The target is an SRPBCC domain-containing protein from Oscillatoriales, and the sequence here may be just one domain of it.

Target sequence: MTSLYTDIEINVPKQKVWQILFHKQQWKYWNTFLFDCDSTLRFEQGKEVFLSLRRLPNEEETEFEPLVTQVQPGVCLSWVSSIPGFRSECVFDLQEIGVGRTKYVHKHSYSGMLSRVFLPFIREDELRGIKRMAWELKRYAEGF

The site combines hydrophobic strand residues, including Phe64, Ile83 and Phe86, with Leu114, Val117 and Phe118 from a helical stretch. Thr62, Glu63 and Glu65 add a polar side.

The binder is a nanobody, starting as: EVQLVESGGGLVQAGGSLRLSCVASGITLSLIYQAWYRQPPGNERDWVATIEFFFRKYADSVKGRFTVSRDNAKNTLYLQMNSLEPEDTATYYCWDKFNKIWGQGTLVTVSS

Predicted structure:
Amino acid sequence: MTSLYTDIEINVPKQKVWQILFHKQQWKYWNTFLFDCDSTLRFEQGKEVFLSLRRLPNEEETEFEPLVTQVQPGVCLSWVSSIPGFRSECVFDLQEIGVGRTKYVHKHSYSGMLSRVFLPFIREDELRGIKRMAWELKRYAEGF
Amino acid sequence: EVQLVESGGGLVQAGGSLRLSCVASGITLSLIYQAWYRQPPGNERDWVATIEFFFRKYADSVKGRFTVSRDNAKNTLYLQMNSLEPEDTATYYCWDKFNKIWGQGTLVTVSS
Repeated sequence: MTSLYTDIEINVPKQKVWQILFHKQQWKYWNTFLFDCDSTLRFEQGKEVFLSLRRLPNEEETEFEPLVTQVQPGVCLSWVSSIPGFRSECVFDLQEIGVGRTKYVHKHSYSGMLSRVFLPFIREDELRGIKRMAWELKRYAEGF
Repeated sequence: EVQLVESGGGLVQAGGSLRLSCVASGITLSLIYQAWYRQPPGNERDWVATIEFFFRKYADSVKGRFTVSRDNAKNTLYLQMNSLEPEDTATYYCWDKFNKIWGQGTLVTVSS
């Protein structure tokens, strides 16, 4: 299993970070890594959503339909995508680390034999994308 | 014997729809990387769409109109083409990158 992750401190309460993250219909205003492709689908445990991503800002959008695995308000949002032999899990965690201070963690975990084919070609760009989103979330949440 | 065979092409009026199929025989389609390409008359072969694992990408000219999918049980790659335009006229080819094989092509003609 291989994991890519970033963390960043955001100087607003975790409930505000959660609202910005959870409302995927508004990602287009701040997020250059993840995009919502169908605003009629909500983050609900056991349901799929339709998203796209750009690992690098000038890339073509890459579409996918992950299955939401966890919605814990103010704390955790997670989803999975899989095919036989390859599983990808995305987890967002929010932790209160002080008054009006939130630790944002964004982690991608990959497993299965086919992950060894996938990762060498996208690993660096994926990490750039998750770090870019974390900074954009911080900027948006703090700089209103 | 290993081959990819496209089908589903034909003549259709602008605004119409077609669904192309690409059936693999002699191999199992890898779950890794398949793509559709097209070659307009007198032109080079152009990329149309890719399915890589569970990710999908599209050329700008077809985004929102075409959908690529894979049915592993049927060993078949599909291209659903909606809102067809005369500029979509081409021979369409499937490509399996891992096995490095092309199909023979299926002709799509879109009349205005």

Numbering runs sequentially along each chain. Every structure and every effect on binding described here comes from computation, not experiment. Each trial mutates the reference, meaning the best design so far. Mutated residues always belong to the nanobody, and their contact partners to the target.

## Trial 1: positions 31, 32 and 54

Q: In CDR1, Leu31 touches target Ile83, Pro84 and Leu114, and Ile32 touches Val117. In CDR2, Phe54 lies against Ser81, Ser82, Ile83, Phe86 and Ser88. Are Leu31 to His, Ile32 to Leu and Phe54 to Tyr likely to strengthen binding?

A: No, predicted binding is far weaker, and no reliable pose emerges. Added polarity at 31 and 54 may suit their hydrophobic partners poorly, but the mutations cannot be separated.

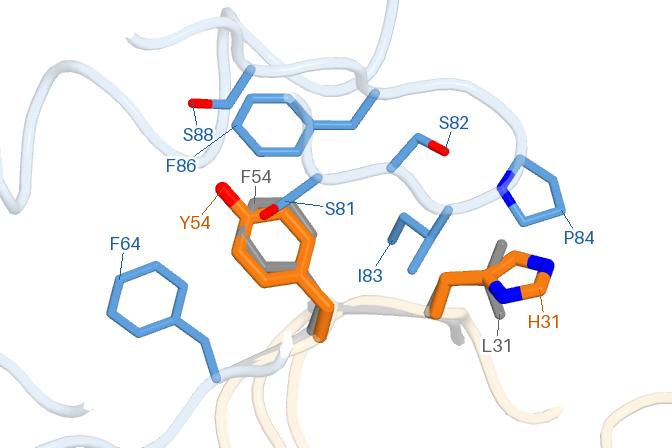
Phe54 to Tyr and Leu31 to His near target Ile83, Pro84 and Phe86, with old side chains gray, new ones orange and target residues blue. Only one of the repeated predictions is pictured each time, with dashes for its possible hydrogen bonds; the text goes by what most predictions agree on, which may be fewer bonds.

## Trial 2: position 55

Q: Phe55 in CDR2 rests on target Thr62, Phe64 and Phe118. Does Phe55 to Met disrupt association?

A: Yes, modelled association weakens. Met keeps Thr62 and Phe118 but loses Phe64, while nanobody Phe54 trades Ile83 for Phe64. A flexible chain probably fits these aromatic neighbours less well than a ring.

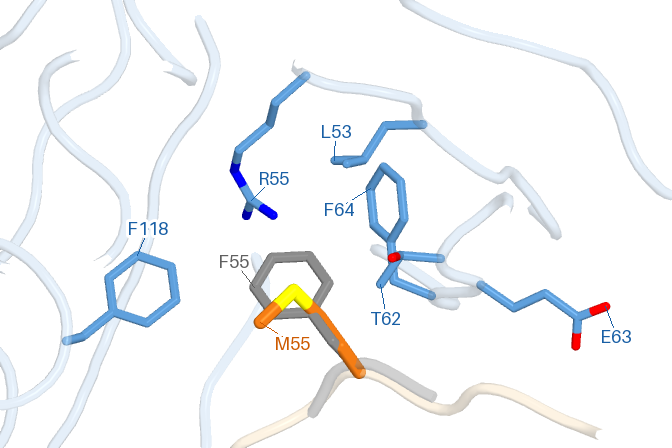
Phe55 to Met beside target Thr62, Phe64 and Phe118.

## Trial 3: positions 53, 55 and 58

Q: In CDR2, Phe53 meets target Ile83, Phe86, Leu114, Val117 and Phe118, Phe55 reaches Phe64, and Tyr58 touches Glu63. What is the expected effect of Phe53 to Lys, Phe55 to Ser and Tyr58 to Ser?

A: Binding is expected to fall sharply, and the pose is uncertain. Swapping rings for charged or small polar groups likely removes much of the hydrophobic packing.

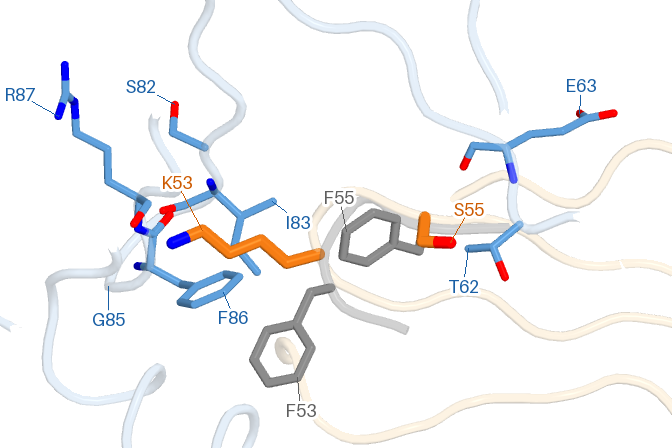
Phe53 to Lys and Phe55 to Ser, overlaid on the reference pose, near target Thr62, Ile83 and Phe86.

## Trial 4: positions 31, 53 and 57

Q: Leu31 and Phe53 share target Ile83 and Leu114, while Lys57 in CDR2 touches Thr62. Are Leu31 to Tyr, Phe53 to Leu and Lys57 to Arg likely to strengthen binding?

A: Yes, predicted binding improves, and all three enter the reference. Tyr31 lies on Ile83 and Pro84, Leu53 on Ile83, Phe86 and Phe118, and Arg57 on Thr62. Nanobody Glu52 gains Phe118, while nanobody Ile32 loses Val117. These contacts do not clearly explain the gain.

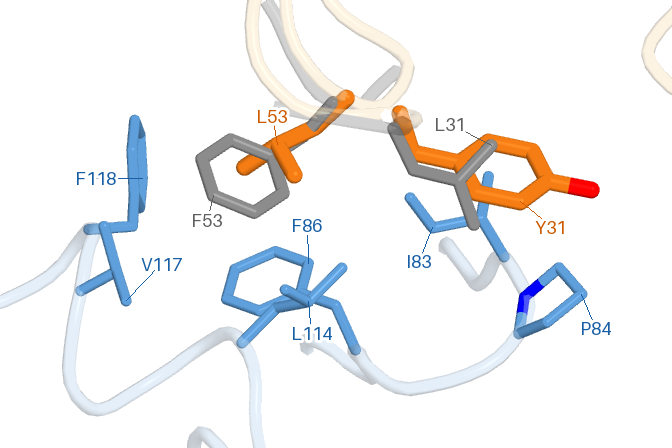
Phe53 to Leu and Leu31 to Tyr among target Ile83, Pro84, Phe86 and Phe118.

## Trial 5: position 55

Q: Phe55 still sits against target Thr62, Phe64 and Phe118. Does Phe55 to Gly disrupt association?

A: Yes, severely, according to the prediction. Gly only grazes Thr62, Glu63 and Phe64. New contacts elsewhere, including a salt bridge from nanobody Glu52 to target Arg55, apparently cannot make up for the missing ring.

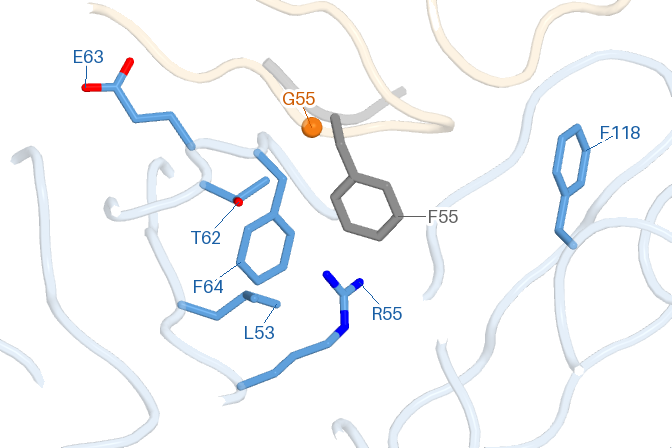
Phe55 to Gly near target Thr62, Phe64 and Phe118.

## Trial 6: positions 31, 54 and 56

Q: Tyr31 touches target Ile83 and Pro84, and Phe54 covers the patch around Phe86. Arg56 in CDR2 makes a backbone hydrogen bond with Glu63 and a salt bridge with Glu65. What should we expect from Tyr31 to Phe, Phe54 to Gly and Arg56 to Ala?

A: Much weaker binding is expected, with no dependable pose. Losing the ring at 54 and the charge at 56 are both plausible causes.

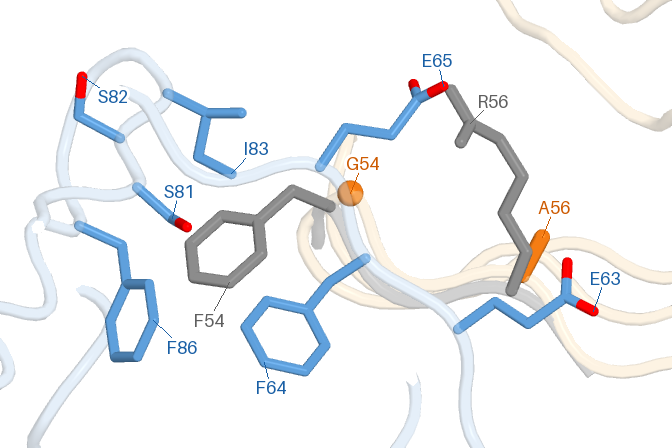
Phe54 to Gly and Arg56 to Ala, overlaid on the reference pose, near target Glu63, Glu65 and Phe86.

## Trial 7: positions 31, 52 and 54

Q: Tyr31 and Phe54 share target Ile83, and Glu52 in CDR2 touches Phe118. Are Tyr31 to Trp, Glu52 to Trp and Phe54 to Thr likely to strengthen binding?

A: No, predicted binding drops steeply. Trp52 reaches Phe118, Phe121 and Ile122, but Trp31 merely brushes Ile83 and Thr54 loses Ser88. Nanobody Arg57 also approaches target Arg55. Poorer packing and charge repulsion may outweigh the added contacts.

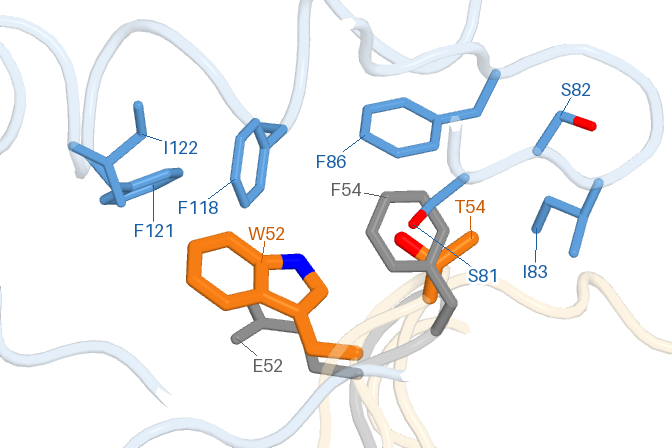
Phe54 to Thr and Glu52 to Trp near target Phe86, Phe118, Phe121 and Ile122.

## Trial 8: position 31

Q: Tyr31 leans on target Ile83 and Pro84. Does Tyr31 to Val disrupt association?

A: Yes, computed association is far weaker. Val leaves both partners and only skims Leu114 and Phe118, while nanobody Ile32 loses Leu114. A short, branched side chain seems a poor substitute for the flat ring.

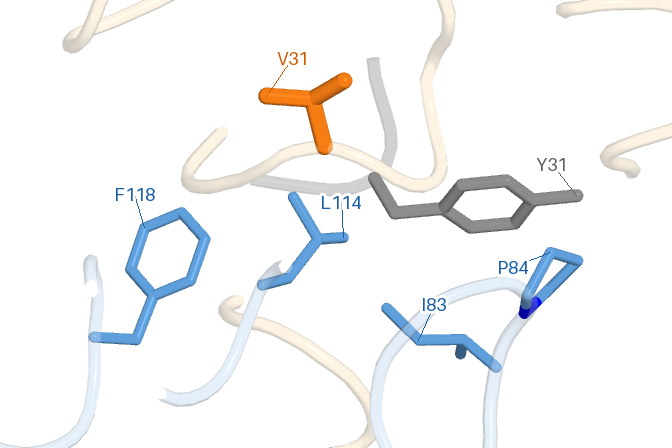
Tyr31 to Val with target Ile83, Pro84, Leu114 and Phe118.

## Trial 9: position 53

Q: Leu53 contacts target Ile83, Phe86 and Phe118. What is the expected effect of Leu53 to Phe?

A: It is expected to enhance binding, and Phe53 joins Tyr31 and Arg57 in the reference. The ring keeps those partners and adds Leu114 and Val117, probably filling the space between strand and helix more fully. Trial 4 therefore appears to have improved despite its leucine.

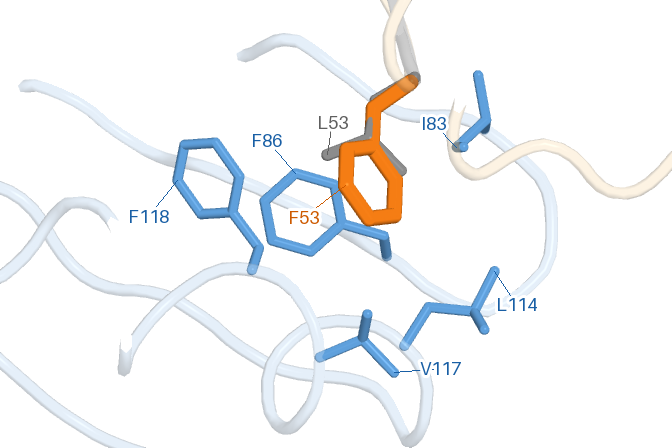
Leu53 to Phe among target Ile83, Phe86, Leu114, Val117 and Phe118.

## Trial 10: positions 53 and 55

Q: Phe53 touches target Phe86, Phe55 touches Phe64, and both meet Phe118. Are Phe53 to Met and Phe55 to Leu likely to strengthen binding?

A: No, predicted binding is far weaker, and the nanobody cannot be placed reliably. Both replacements are hydrophobic, which suggests that ring size and shape matter too.

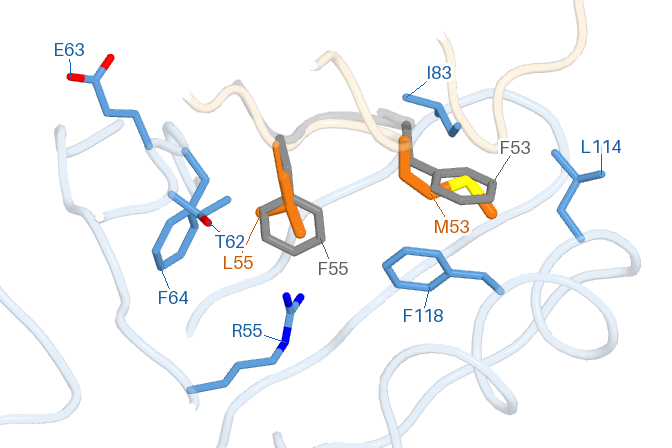
Phe53 to Met and Phe55 to Leu near target Phe64, Ile83 and Phe118.

## Trial 11: positions 53, 54 and 55

Q: These consecutive phenylalanines together cover target Phe64, Ile83, Phe86 and Phe118. Do Phe53 to Ile, Phe54 to Tyr and Phe55 to Ala disrupt association?

A: Yes, modelled association suffers badly, leaving the pose unresolved. The smaller side chains at 53 and 55 could account for this, so the tyrosine's own effect remains unknown.

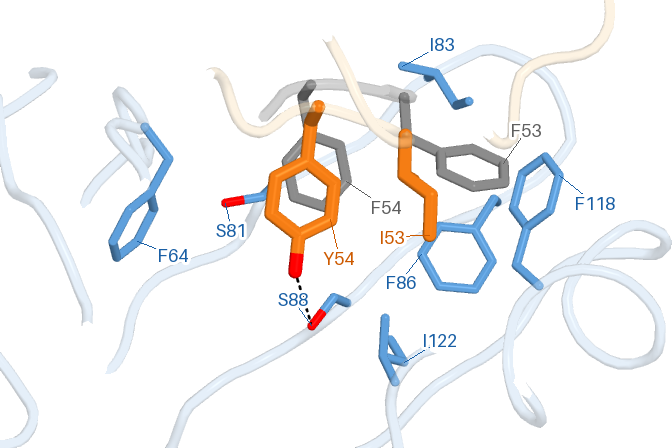
Phe54 to Tyr and Phe53 to Ile near target Ile83, Phe86 and Phe118.

## Trial 12: position 31

Q: Tyr31 lies over target Ile83 and Pro84. What should we expect from Tyr31 to Arg?

A: Binding is expected to diminish greatly. Yet Arg keeps both partners, adds Leu114 and hydrogen bonds to the Pro84 backbone, although nanobody Ile32 loses Leu114. The contacts alone do not explain the drop; placing a charge against hydrophobic surface may be costly.

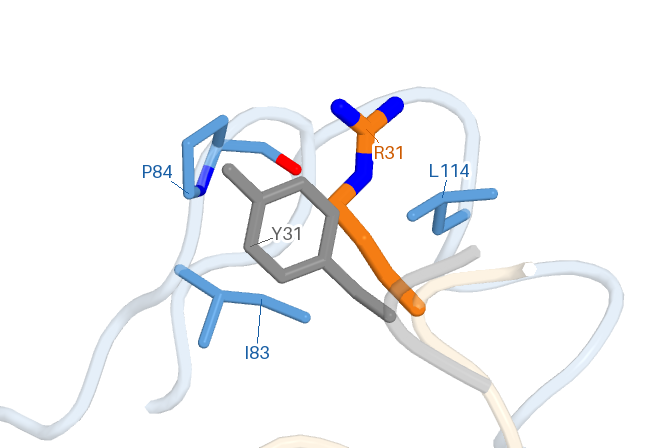
Tyr31 to Arg beside target Ile83, Pro84 and Leu114.

## Trial 13: position 31

Q: With Tyr31 again on target Ile83 and Pro84, is Tyr31 to Gly likely to strengthen binding?

A: No, it is predicted to weaken it. Gly hardly reaches Ile83 and Leu114, and nanobody Phe54 loses Ile83, though nanobody Asn72 picks up Pro84. The loss is milder than with Arg, so an empty space here may cost less than an ill-suited side chain.

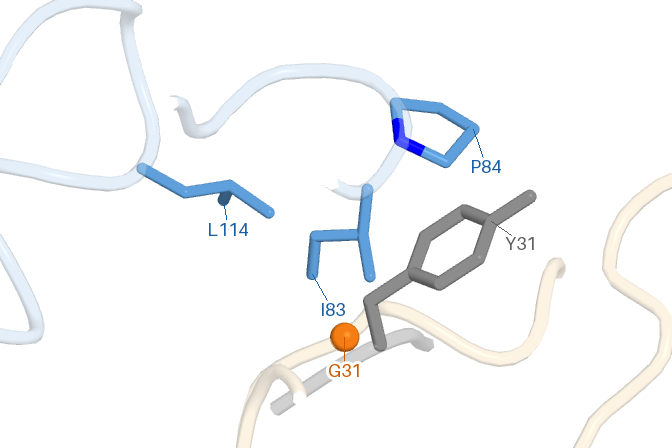
Tyr31 to Gly beside target Ile83, Pro84 and Leu114.

## Trial 14: positions 53 and 57

Q: Phe53 spans from target Ile83 to the helix, and Arg57 touches Thr62. Do Phe53 to Val and Arg57 to Lys disrupt association?

A: Yes, the predicted loss is large. Lys keeps Thr62, while Val holds Ile83, Phe86 and Phe118 but misses Leu114 and Val117. That echoes leucine and points toward position 53, though Lys may contribute.

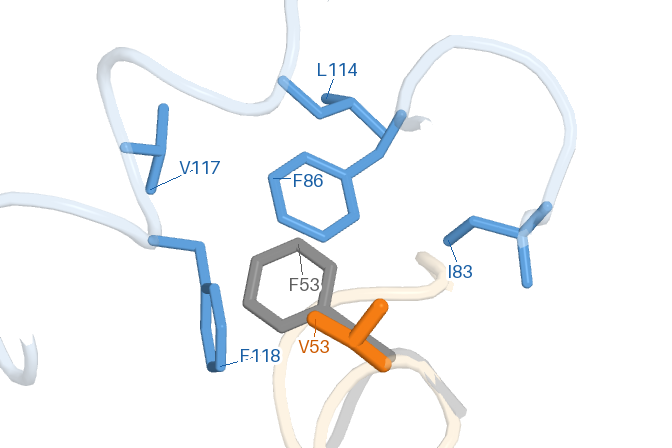
Phe53 to Val among target Ile83, Phe86, Leu114, Val117 and Phe118.

## Trial 15: positions 33 and 55

Q: Tyr33 in CDR1 has no lasting target contact, while Phe55 meets Thr62, Phe64 and Phe118. What is the expected effect of Tyr33 to Leu and Phe55 to Tyr?

A: Binding is expected to improve, and both enter the reference. Tyr55 keeps the same partners, and Leu33 also lacks a steady one. Nanobody Glu52 regains Phe118, while nanobody Ile32 loses Leu114 and Val117. The hydroxyl may suit the site's polar side, or Leu33 may adjust the loops; the contacts do not settle it.

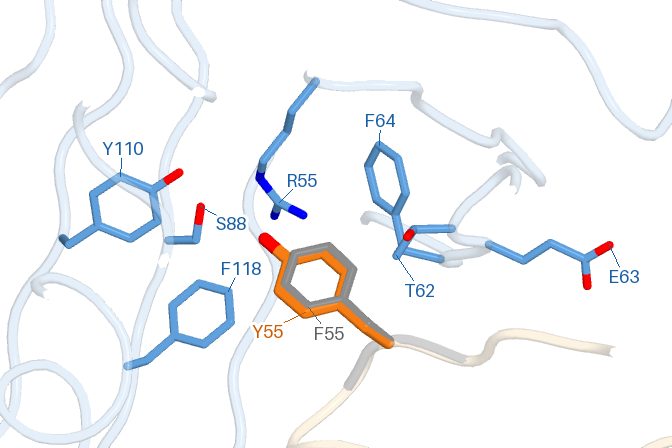
Phe55 to Tyr near target Thr62, Phe64, Tyr110 and Phe118.

## Trial 16: positions 53, 55 and 58

Q: Phe53 now touches target Ile83, Phe86, Leu114 and Phe118, Tyr55 reaches Phe64, and Tyr58 rests on Glu63. Are Phe53 to Tyr, Tyr55 to Phe and Tyr58 to Ile likely to strengthen binding?

A: No, computed binding is much weaker. The rings at 53 and 55 keep their partners, but Ile58 only grazes Glu60 and Glu63. A hydroxyl in hydrophobic surroundings at 53, lost packing at 58 and the reversal at 55 could each contribute.

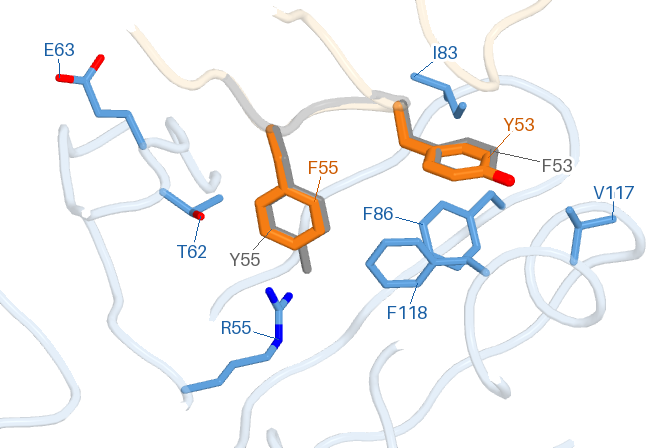
Tyr55 to Phe and Phe53 to Tyr near target Thr62, Ile83, Phe86 and Phe118.

## Trial 17: positions 53, 55 and 58

Q: Phe53 and Tyr55 share target Phe118, and Tyr58 touches Glu63. Do Phe53 to Arg, Tyr55 to Leu and Tyr58 to Trp disrupt association?

A: Yes, predicted association falls sharply, without a trustworthy pose. As in trial 3, a charge aimed at the hydrophobic cluster is a likely but unisolated cause.

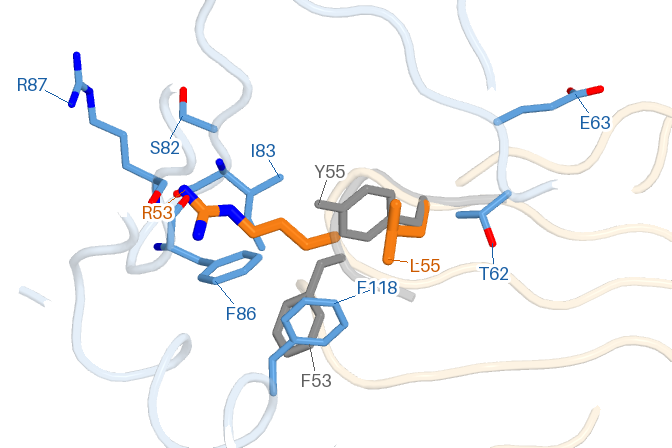
Tyr55 to Leu and Phe53 to Arg, overlaid on the reference pose, near target Thr62, Phe86 and Phe118.

## Trial 18: positions 54, 55 and 57

Q: Phe54 lies along target Ser81 to Ile83, while Tyr55 and Arg57 share Thr62. What should we expect from Phe54 to Tyr, Tyr55 to Pro and Arg57 to Lys?

A: Binding is expected to be far weaker, and the placement is uncertain. Proline removes an aromatic ring and may distort the backbone beside nanobody Arg56, which hydrogen bonds to target Glu63. The other mutations may share the blame.

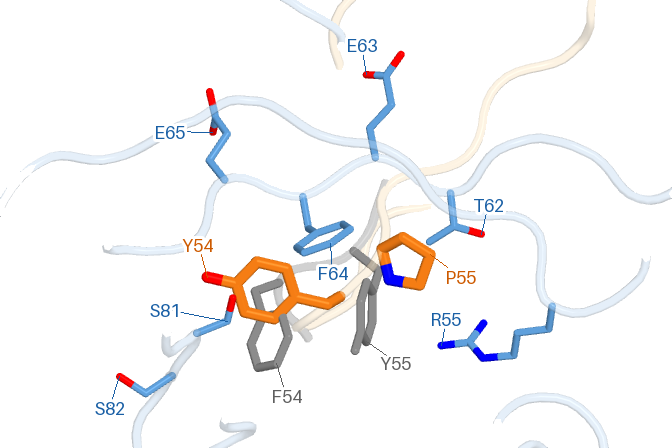
Phe54 to Tyr and Tyr55 to Pro, overlaid on the reference pose, near target Glu63, Phe64 and Ser81.

## What the target wants

The best design comes from trial 15: EVQLVESGGGLVQAGGSLRLSCVASGITLSYILQAWYRQPPGNERDWVATIEFFYRRYADSVKGRFTVSRDNAKNTLYLQMNSLEPEDTATYYCWDKFNKIWGQGTLVTVSS

It carries Leu31 to Tyr, Tyr33 to Leu, Phe55 to Tyr and Lys57 to Arg. Its predicted binding is far better than the starting design's, and its interface is modelled with confidence.

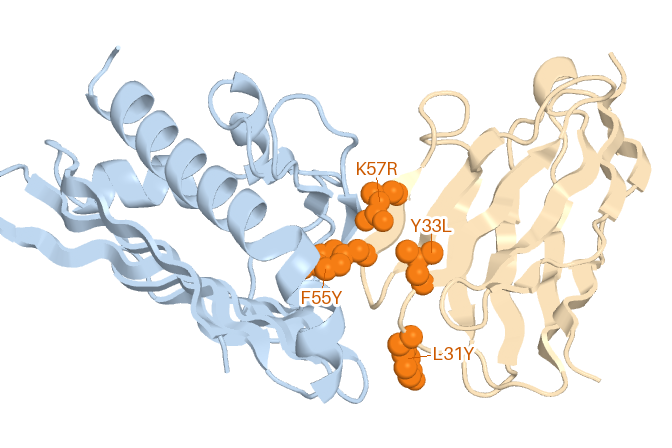
The final complex, with the target pale blue, the nanobody pale orange and side chains that differ from the start as orange spheres.

The predictions favor an aromatic run in the nanobody's CDR2: Phe53 between target Ile83, Phe86 and the helix, Phe54 along Ser81 to Ile83, and a ring at 55 against Thr62, Phe64 and Phe118. Tyr55 does best, though its gain comes paired with Leu33, and Phe54 is never changed alone. In CDR1, they favor Tyr31 over target Ile83 and Pro84.

On the polar side, the favored design has nanobody Arg56 bonded to target Glu63 and Glu65, Arg57 on Thr62, and Tyr58 on Glu63, although no trial isolates these roles. The predictions argue against shrinking the rings at nanobody positions 31, 53 and 55, even to other hydrophobic side chains, and against positive charge at 31 and probably 53.